# Redesigning a small binder for a Leptospira epimerase

Our target is dTDP-4-dehydrorhamnose 3,5-epimerase from Leptospira.

Target sequence: MILKAFDEIQDITVTSLSIIKGLKGDVRHAMKRSDPNFISFGEAYFSTIKRGEIKGWKKHNRATLNLTLAFGEVIFFAYDDRRSSRTYGSLSKIVISLENYKRLTIGPGIWVAFYGSEELNAILNICDLEHDPSEAENREMGDELLPDLRRFI

Starting binder: MSALERRYGRRRLRRLLRRAARQAIRSKSSPRLMRIGERYAAGRPLTEAEQEELVAWLYQATEI

A model of the two together, with the target as the first chain:
């Protein structure tokens, strides 16, 4: 099942962010402690992806992710295989760019993948917990239990 | 006590290695990592270097 809006997936929020333009460059807001979906600060890092590459599928079973774009353009995908979810079995995507500048807040247990549209792209991830691989999972594209995104790009 | 045991503790390191081994095999990561994972799953000891390689791979695979 493919949903029209990314935040139709249960426990996903999409938040519009500000870009403050300037002659020497811009300021791209990411997250404030006062934001309504802020939980805590655990860790922040940048992740890069080259044109045409797909990273994913990745799932964090305890952490909440806050993803935004540092530069480039990235297509984010989410797949919900949580059996208790209202949106069980749903797939959705959202294109994030400077023309559609959002923060994606993704709750625990949701599969995430992303695709790089420009030569080089960078994501900022701000998590409520420090990264802990023991509570996280990954599966390669083509795994029979998950959607193969190469069909949807 | 290895550097990894000092960093994570013995119990957490075992959880990391078990998960890394399972994920390396399940995801068909690479022939080398799959062999390391299979040895660990069979109860065979890993060298410190093999443990570090498997854990580093798991971090890279599970971070966004």
């Amino acid at each position: 099942m493919i949903l029209k809006a990314f935040d139709e997936i249960q426990d996903i929020t999409v938040t519009s962010l500000s870009i403050i333009k300037g002659l020497k460059g811009d300021v791209r807001h990411a997250m404030k402690r006062s934001d309504p979906n802020f939980i805590s600060f655990g860790e922040a890092y940048f992740s890069t992806i080259k044109r045409g590459e797909i990273k994913g599928w990745k799932k964090h079973n305890r952490a909440t992710l806050n993803l935004t774009l540092a530069f480039g353009e990235v297509i984010f995908f989410a797949y919900d295989d949580r059996r208790s979810s209202r949106t069980y079995g749903s797939l959705s995507k959202i294109v994030i760019s400077l023309e559609n500048y959002k923060r994606l807040t993704i709750g625990p247990g949701i599969w995430v993948a992303f695709y790089g549209s420009e030569e080089l792209n960078a994501i900022l991830n701000i998590c409520d917990l420090e990264h802990d691989p023991s509570e996280a999972e990954n599966r390669e594209m083509g795994d029979e239990l998950l959607p193969d995104l190469r069909r949807f790009i | 006590m290895s550097a990894l045991e000092r960093r994570y503790g013995r119990r957490r390191l075992r959880r990391l290695l078990r998960r890394a081994a399972r994920q390396a095999i399940r995801s068909k990561s690479s022939p080398r990592l799959m062999r390391i994972g299979e040895r660990y799953a069979a109860g065979r000891p890993l060298t410190e270097a093999e443990q570090e390689e498997l854990v580093a791979w798991l971090y890279q695979a599970t971070e966004i």

Every structure and change in binding you will meet here is predicted by computer, not measured.

## Serine 27 to glutamine, tyrosine 59 to phenylalanine

Each round modifies the best design so far, our template. The binder's Ser27, in a loop, grazes target Asn138 and Glu140; its Tyr59, on helix 4, rests against His131 and Pro133.

These swaps render the binder far less sticky in the prediction. No reliable pose emerges to explain why, so we keep the starting design.

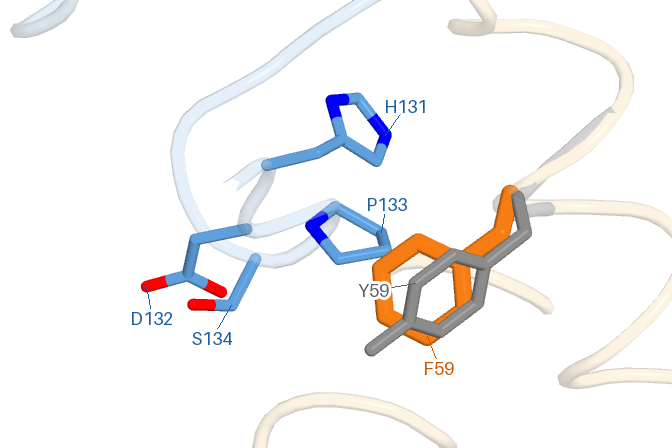
Tyrosine 59 to phenylalanine, overlaid on the earlier pose near His131 and Pro133, with the old side chain gray, the new orange and target residues blue. Each close-up shows one of several predicted models, with close polar atoms joined by dashes; the text goes by what most predictions agree on, which may be fewer bonds.

## Arginine 19 to glycine, threonine 62 to glutamine

On binder helix 2, Arg19 touches target Ser134 and hydrogen-bonds to Ala136's backbone. The binder's Thr62 bonds to His60 and His131 and touches Ala136.

This variant may well bind less tightly than the template, by prediction. Its pose is uncertain. Glycine could loosen the helix, but either swap might be responsible.

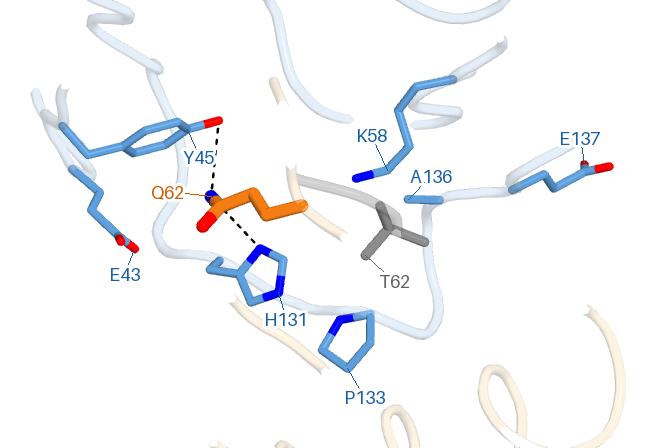
Threonine 62 to glutamine, near target His131, Pro133 and Ala136.

## Arginine 26 to glutamine, isoleucine 64 to glutamate

The binder's Arg26 lies against a like charge, target Arg139. Its last residue, Ile64, nestles among His60, Leu65, Leu67, Val112 and Phe114.

With both swaps in place, predicted binding is much weaker. There is no dependable pose, though burying a charge in that greasy pocket is a plausible cost.

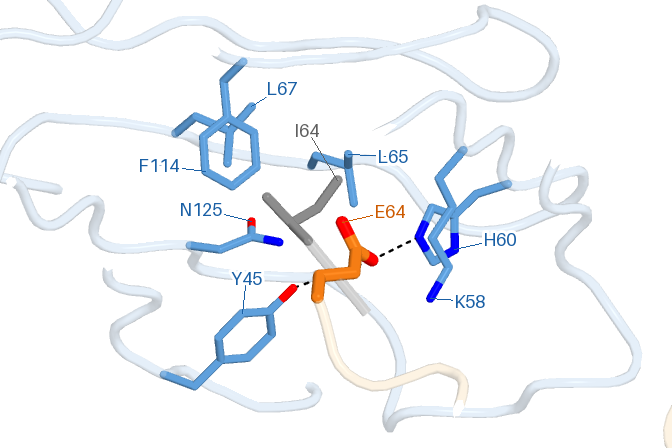
Isoleucine 64 to glutamate, among target His60, Leu65, Leu67 and Phe114.

## Glutamate 63 to tyrosine

In the binder's tail, Glu63 leans on target Tyr45 and His131, close to the negative Glu43.

Here the modelled interaction is strengthened, and this becomes our template. Tyr63 keeps those neighbours and hydrogen-bonds to Glu43. Trading repulsion for a bond probably helps, even though binder Ile64 loses touch with Leu67 and Val112.

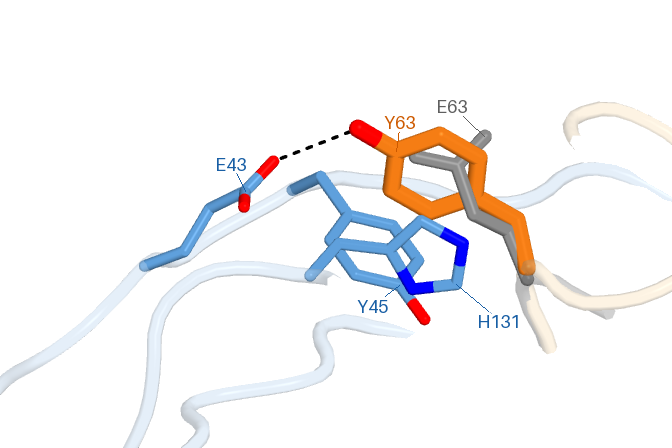
Glutamate 63 to tyrosine, beside target Glu43, Tyr45 and His131.

## Arginine 12 to tyrosine, alanine 61 to leucine

Arg12, on binder helix 2, forms a salt bridge with target Asp132. Ala61, on helix 4, touches target Asn138.

The pair makes the binder stickier in the model, and we carry both forward. Tyr12 hydrogen-bonds to Asp132 and lies against it and Ser134, while Leu61 adds backbone bonds to Lys58 and Asn138. We cannot divide the credit from this round.

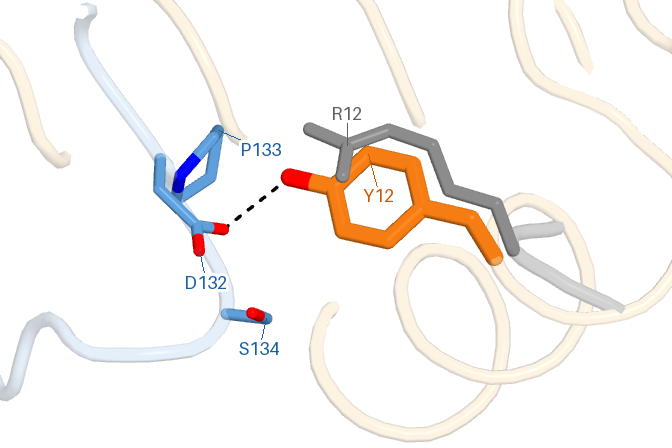
Arginine 12 to tyrosine, by target Asp132 and Ser134.

## Isoleucine 64 to methionine

The binder's Ile64 now contacts target Tyr45, Lys58, His60, Leu65 and Phe114, its backbone bonded to Tyr45 and Ser47.

Taken alone, the methionine variant is expected to bind about as tightly as the template, so isoleucine stays. Methionine retains those contacts and reaches Val112. The pocket seems to accept a flexible hydrophobic substitute.

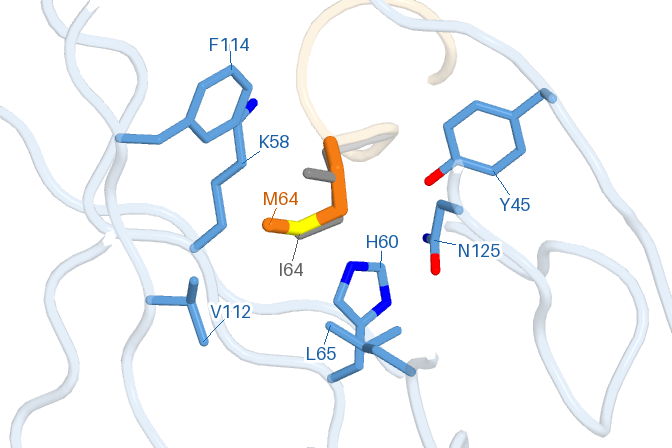
Isoleucine 64 to methionine, among target Leu65, Val112 and Phe114.

## Leucine 61 to isoleucine

The binder's Leu61 touches target Asn138 and bonds through its backbone to Lys58 and Asn138.

With isoleucine there, computed binding is about the same, and leucine remains. The contacts persist, as you might expect when so much runs through the backbone.

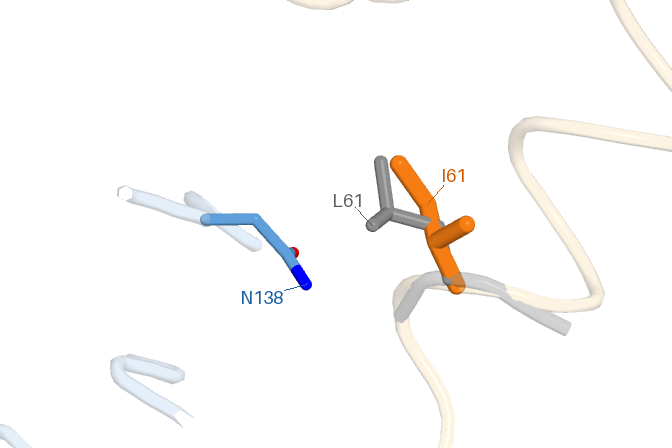
Leucine 61 to isoleucine, next to target Asn138.

## Leucine 16 to tyrosine

Leu16, on binder helix 2, sits against target Pro133.

In the tyrosine variant, the predicted interaction is weakened. Tyr16 reaches Ser134 and bonds to Asp132, but the binder's Tyr12 loses its own bond to that aspartate. The larger ring may simply compete with its neighbour, and we keep leucine.

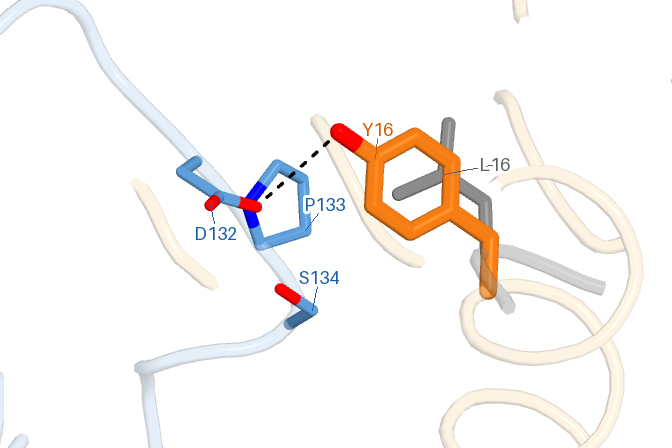
Leucine 16 to tyrosine, near target Asp132, Pro133 and Ser134.

## Tyrosine 59 to glutamate, tyrosine 63 to arginine

Both binder tyrosines touch target His131. Tyr59 also covers Pro133, while Tyr63 meets Tyr45 and bonds to Glu43.

Together, the swaps leave the binder less sticky in the model, and we drop them. Arg63 forms a salt bridge with Glu43, but Glu59 scarcely reaches His131 or Pro133. Lost aromatic packing may outweigh the new charge pair.

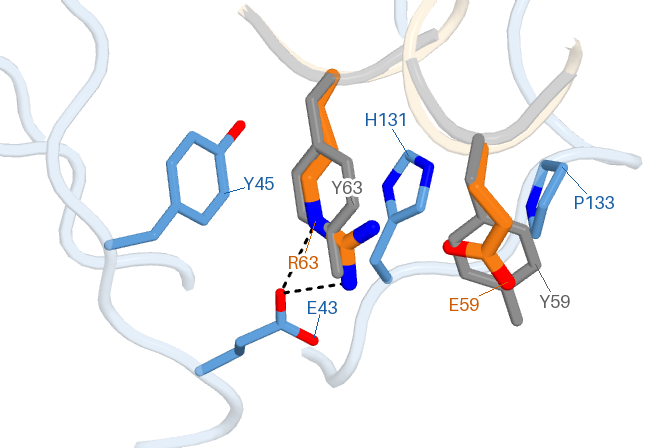
Tyrosine 59 to glutamate and tyrosine 63 to arginine, with target Glu43, Tyr45, His131 and Pro133.

## Threonine 62 to leucine, isoleucine 64 to phenylalanine

The binder's Thr62 hydrogen-bonds to target His60 and His131, and its Ile64 occupies the pocket by Leu65 and Phe114.

We expect this variant to bind far less tightly than the template. No trustworthy pose appears. Leucine lacks threonine's hydroxyl and phenylalanine may crowd the pocket, but these are guesses.

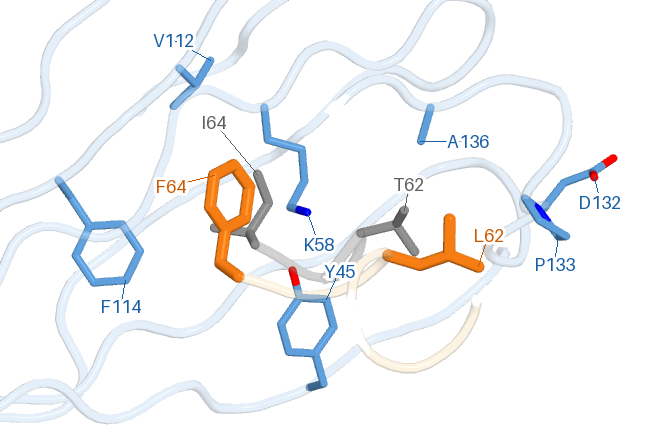
Threonine 62 to leucine and isoleucine 64 to phenylalanine, near target Pro133, Ala136, Val112 and Phe114.

## Tyrosine 12 to lysine

The binder's Tyr12 bonds to target Asp132 and rests on it and Ser134.

With lysine in place, modelled binding is weaker, so tyrosine stays. Despite its opposite charge, Lys12 hardly meets Asp132. The ring's packing and hydrogen bond appear to be worth more than a nearby positive charge.

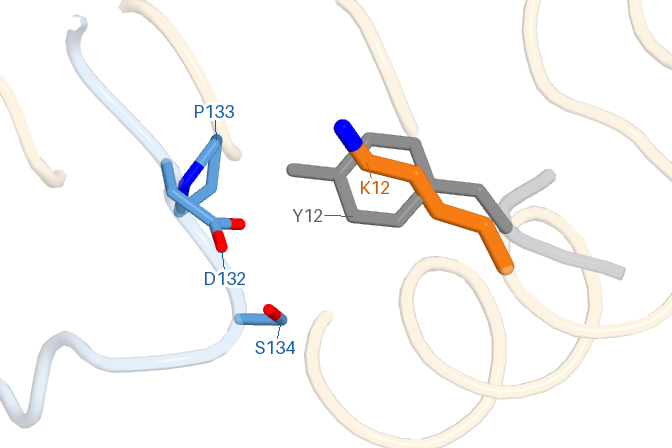
Tyrosine 12 to lysine, near target Asp132 and Ser134.

## Arginine 19 to phenylalanine, leucine 61 to alanine

The binder's Arg19 bonds to the backbone of target Ser134 and Ala136; its Leu61 lies against Asn138.

The computed interaction is weakened, and the template stands. Phe19 touches Pro133 and Ser134 without bonding, and Ala61 lacks leucine's backbone bonds. Binder Tyr12, Arg15 and Gln23 also lose hydrogen bonds, suggesting that helix 2 is disturbed.

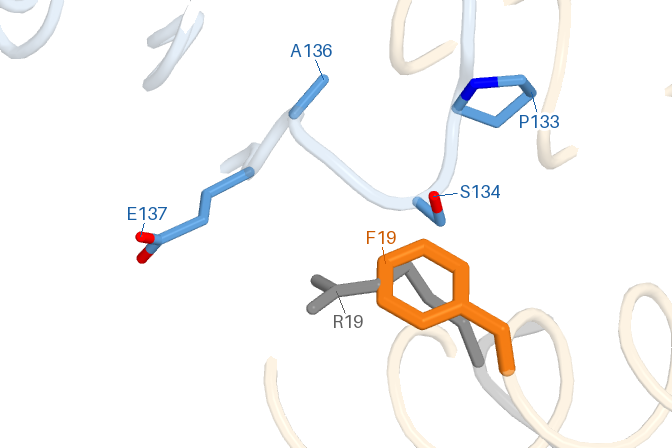
Arginine 19 to phenylalanine, by target Pro133 and Ser134.

## Arginine 19 to serine, leucine 61 to alanine

Again we start with binder Arg19 against target Ser134 and Ala136, and Leu61 against Asn138.

This combination renders the binder stickier in the prediction and becomes the template. Ser19 touches Ser134, Ala61 bonds through its backbone to Lys58, and binder Gln23 gains contacts with Ala136 and Glu137. Only position 19 differs from the previous round, so serine suits it better than phenylalanine, perhaps by leaving the helix room to settle.

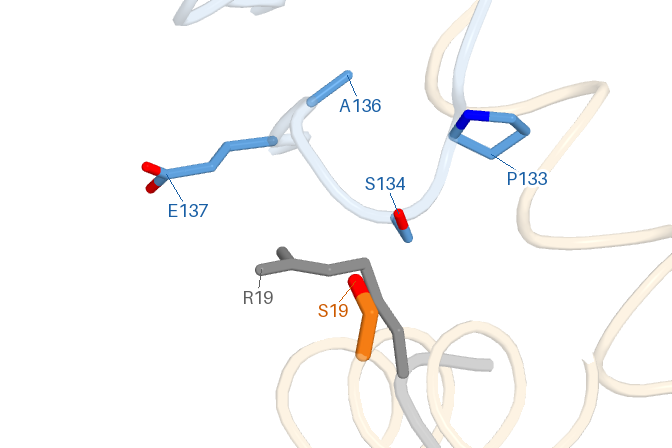
Arginine 19 to serine, near target Ser134, Ala136 and Glu137.

## Tyrosine 12 to arginine, serine 29 to alanine

The binder's Tyr12 bonds to target Asp132, and its Ser29, in the loop after helix 2, bonds to Glu140.

The model suggests this variant may well bind less tightly, so we keep the template. Arg12 restores the original salt bridge, but Ala29 lets go of the target, and binder Ser27 loses Glu140 too. Either swap could carry the cost.

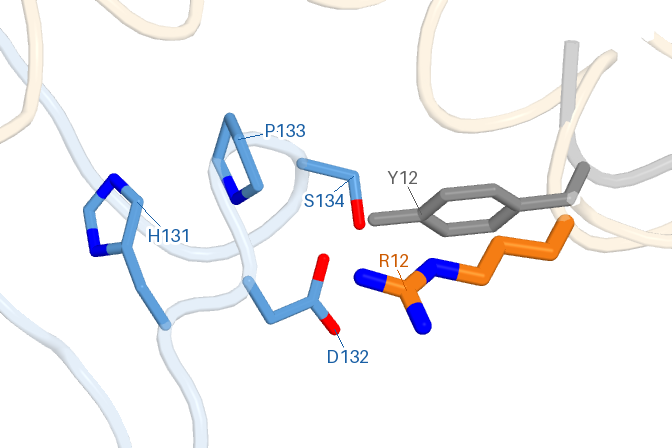
Tyrosine 12 to arginine, beside target Asp132.

## Lysine 28 to aspartate, isoleucine 64 to threonine

The binder's Lys28 bonds through its backbone to target Glu140, while its Ile64 fills the hydrophobic pocket.

With these swaps, predicted binding is weaker, and neither is kept. Thr64 bonds to His60 and touches Phe114 but gives up Leu65 and Val112. Asp28 brings negative charge against Glu140, which loses its bonds to the loop. Both changes plausibly hurt.

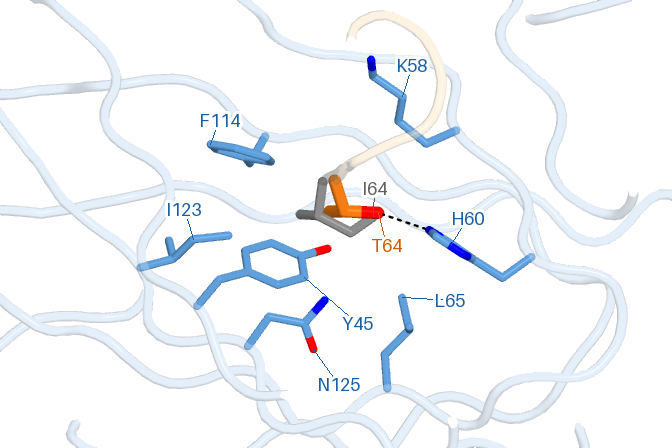
Isoleucine 64 to threonine, near target His60, Leu65 and Phe114.

## Glutamine 23 to glycine, arginine 26 to tryptophan

On binder helix 2, Gln23 bonds to the backbone of target Ala136 and Asn138. The binder's Arg26 also bonds to Asn138's backbone and lies against Arg139.

The modelled interaction is greatly weakened, so the template holds. Gly23 makes no lasting contact, Trp26 merely rests on Arg139, and the binder loop's bonds to Glu140 vanish. Losing this network likely outweighs any relief from repulsion.

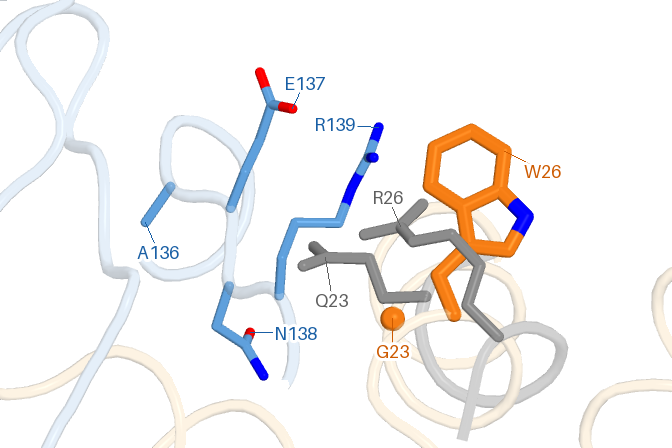
Glutamine 23 to glycine and arginine 26 to tryptophan, along target Ala136 to Arg139.

## Glutamine 23 to aspartate

Besides its bonds to the target backbone, the binder's Gln23 lies against Glu137.

Aspartate makes the binder far less sticky in the model, and glutamine stays. Asp23 bonds to Asn138 but not Ala136, and binder Arg26 and Ser27 lose hydrogen bonds. A shorter, negative side chain beside Glu137 probably fits poorly, since it cannot donate bonds as glutamine does.

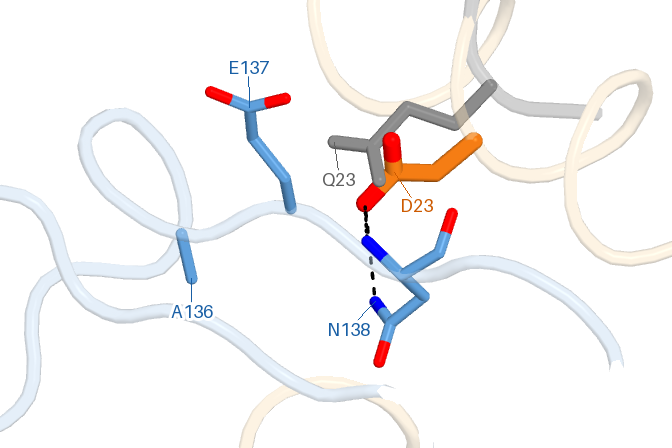
Glutamine 23 to aspartate, with target Ala136, Glu137 and Asn138.

## Serine 19 to histidine, tyrosine 63 to asparagine

The binder's Ser19 touches target Ser134, and its Tyr63 spans Glu43, Tyr45 and His131.

This variant is expected to bind much less tightly, and we set it aside. His19 bonds to the backbone of Pro133 and Ala136, but binder Gln23, Arg26 and Ser27 lose bonds. Asn63 bonds to Tyr45 and His131 yet misses Glu43. The new bonds seem poor compensation.

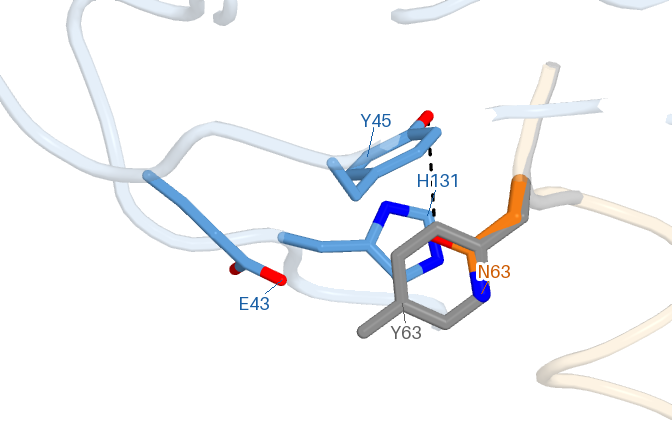
Tyrosine 63 to asparagine, near target Glu43, Tyr45 and His131.

## Serine 27 to aspartate, tyrosine 63 to arginine

The binder's Ser27 hydrogen-bonds to target Glu140, as its Tyr63 does to Glu43.

With both replaced, computed binding is far weaker, and the template stays. Arg63 pairs with Glu43 and Asp27 with Arg139, but Asp27 also approaches the negative Glu137. Binder Tyr12 and Arg15 lose their bonds to Asp132 and Ser134, hinting that helix 2 has shifted.

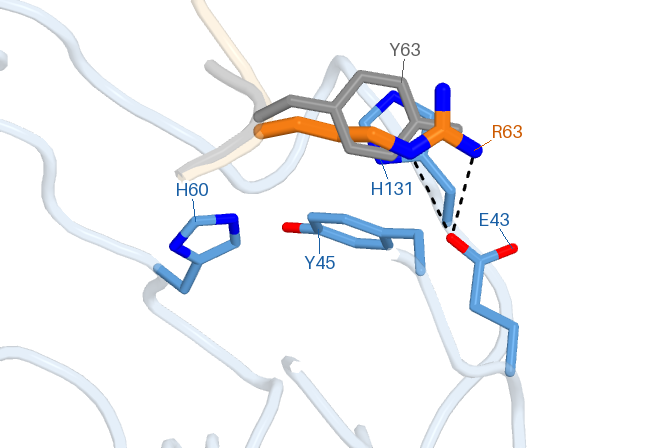
Tyrosine 63 to arginine, beside target Glu43, Tyr45 and His131.

## What this target wants from a binder

Our best design carries glutamate 63 to tyrosine, arginine 12 to tyrosine and arginine 19 to serine, with position 61 back at alanine. It is predicted to bind far better than the starting design, in a confidently modelled pose.

Final binder: MSALERRYGRRYLRRLLRSAARQAIRSKSSPRLMRIGERYAAGRPLTEAEQEELVAWLYQATYI

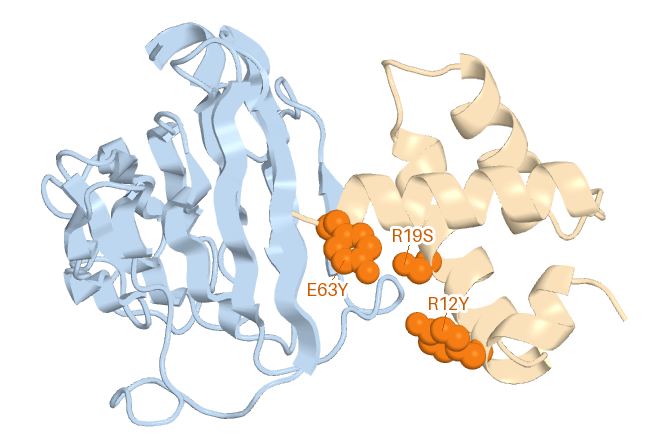
The final complex, target pale blue and binder pale orange, with side chains that differ from the start as orange spheres.

At the binder's tail, the predictions favor isoleucine or methionine at 64, in the pocket by target Leu65, Val112 and Phe114, and tyrosine at 63, bonding to Glu43. The binder's Tyr59 and Thr62 hold His131 and look worth keeping, though neither was changed alone.

Along the target's stretch from Asp132 to Glu140, they favor tyrosine at binder position 12, leucine at 16, a small serine at 19 and glutamine at 23, donating bonds to the target backbone. Binder Ser27, Lys28 and Ser29 complete the grip on Glu140.

They argue against tyrosine at 16, lysine at 12 and aspartate at 23 and, less certainly, against rings at 19 and polar or aromatic residues at 64. Be wary, too, of chasing salt bridges: here the predictions tend to favor close packing with neutral hydrogen bonds that leave neighbouring contacts intact.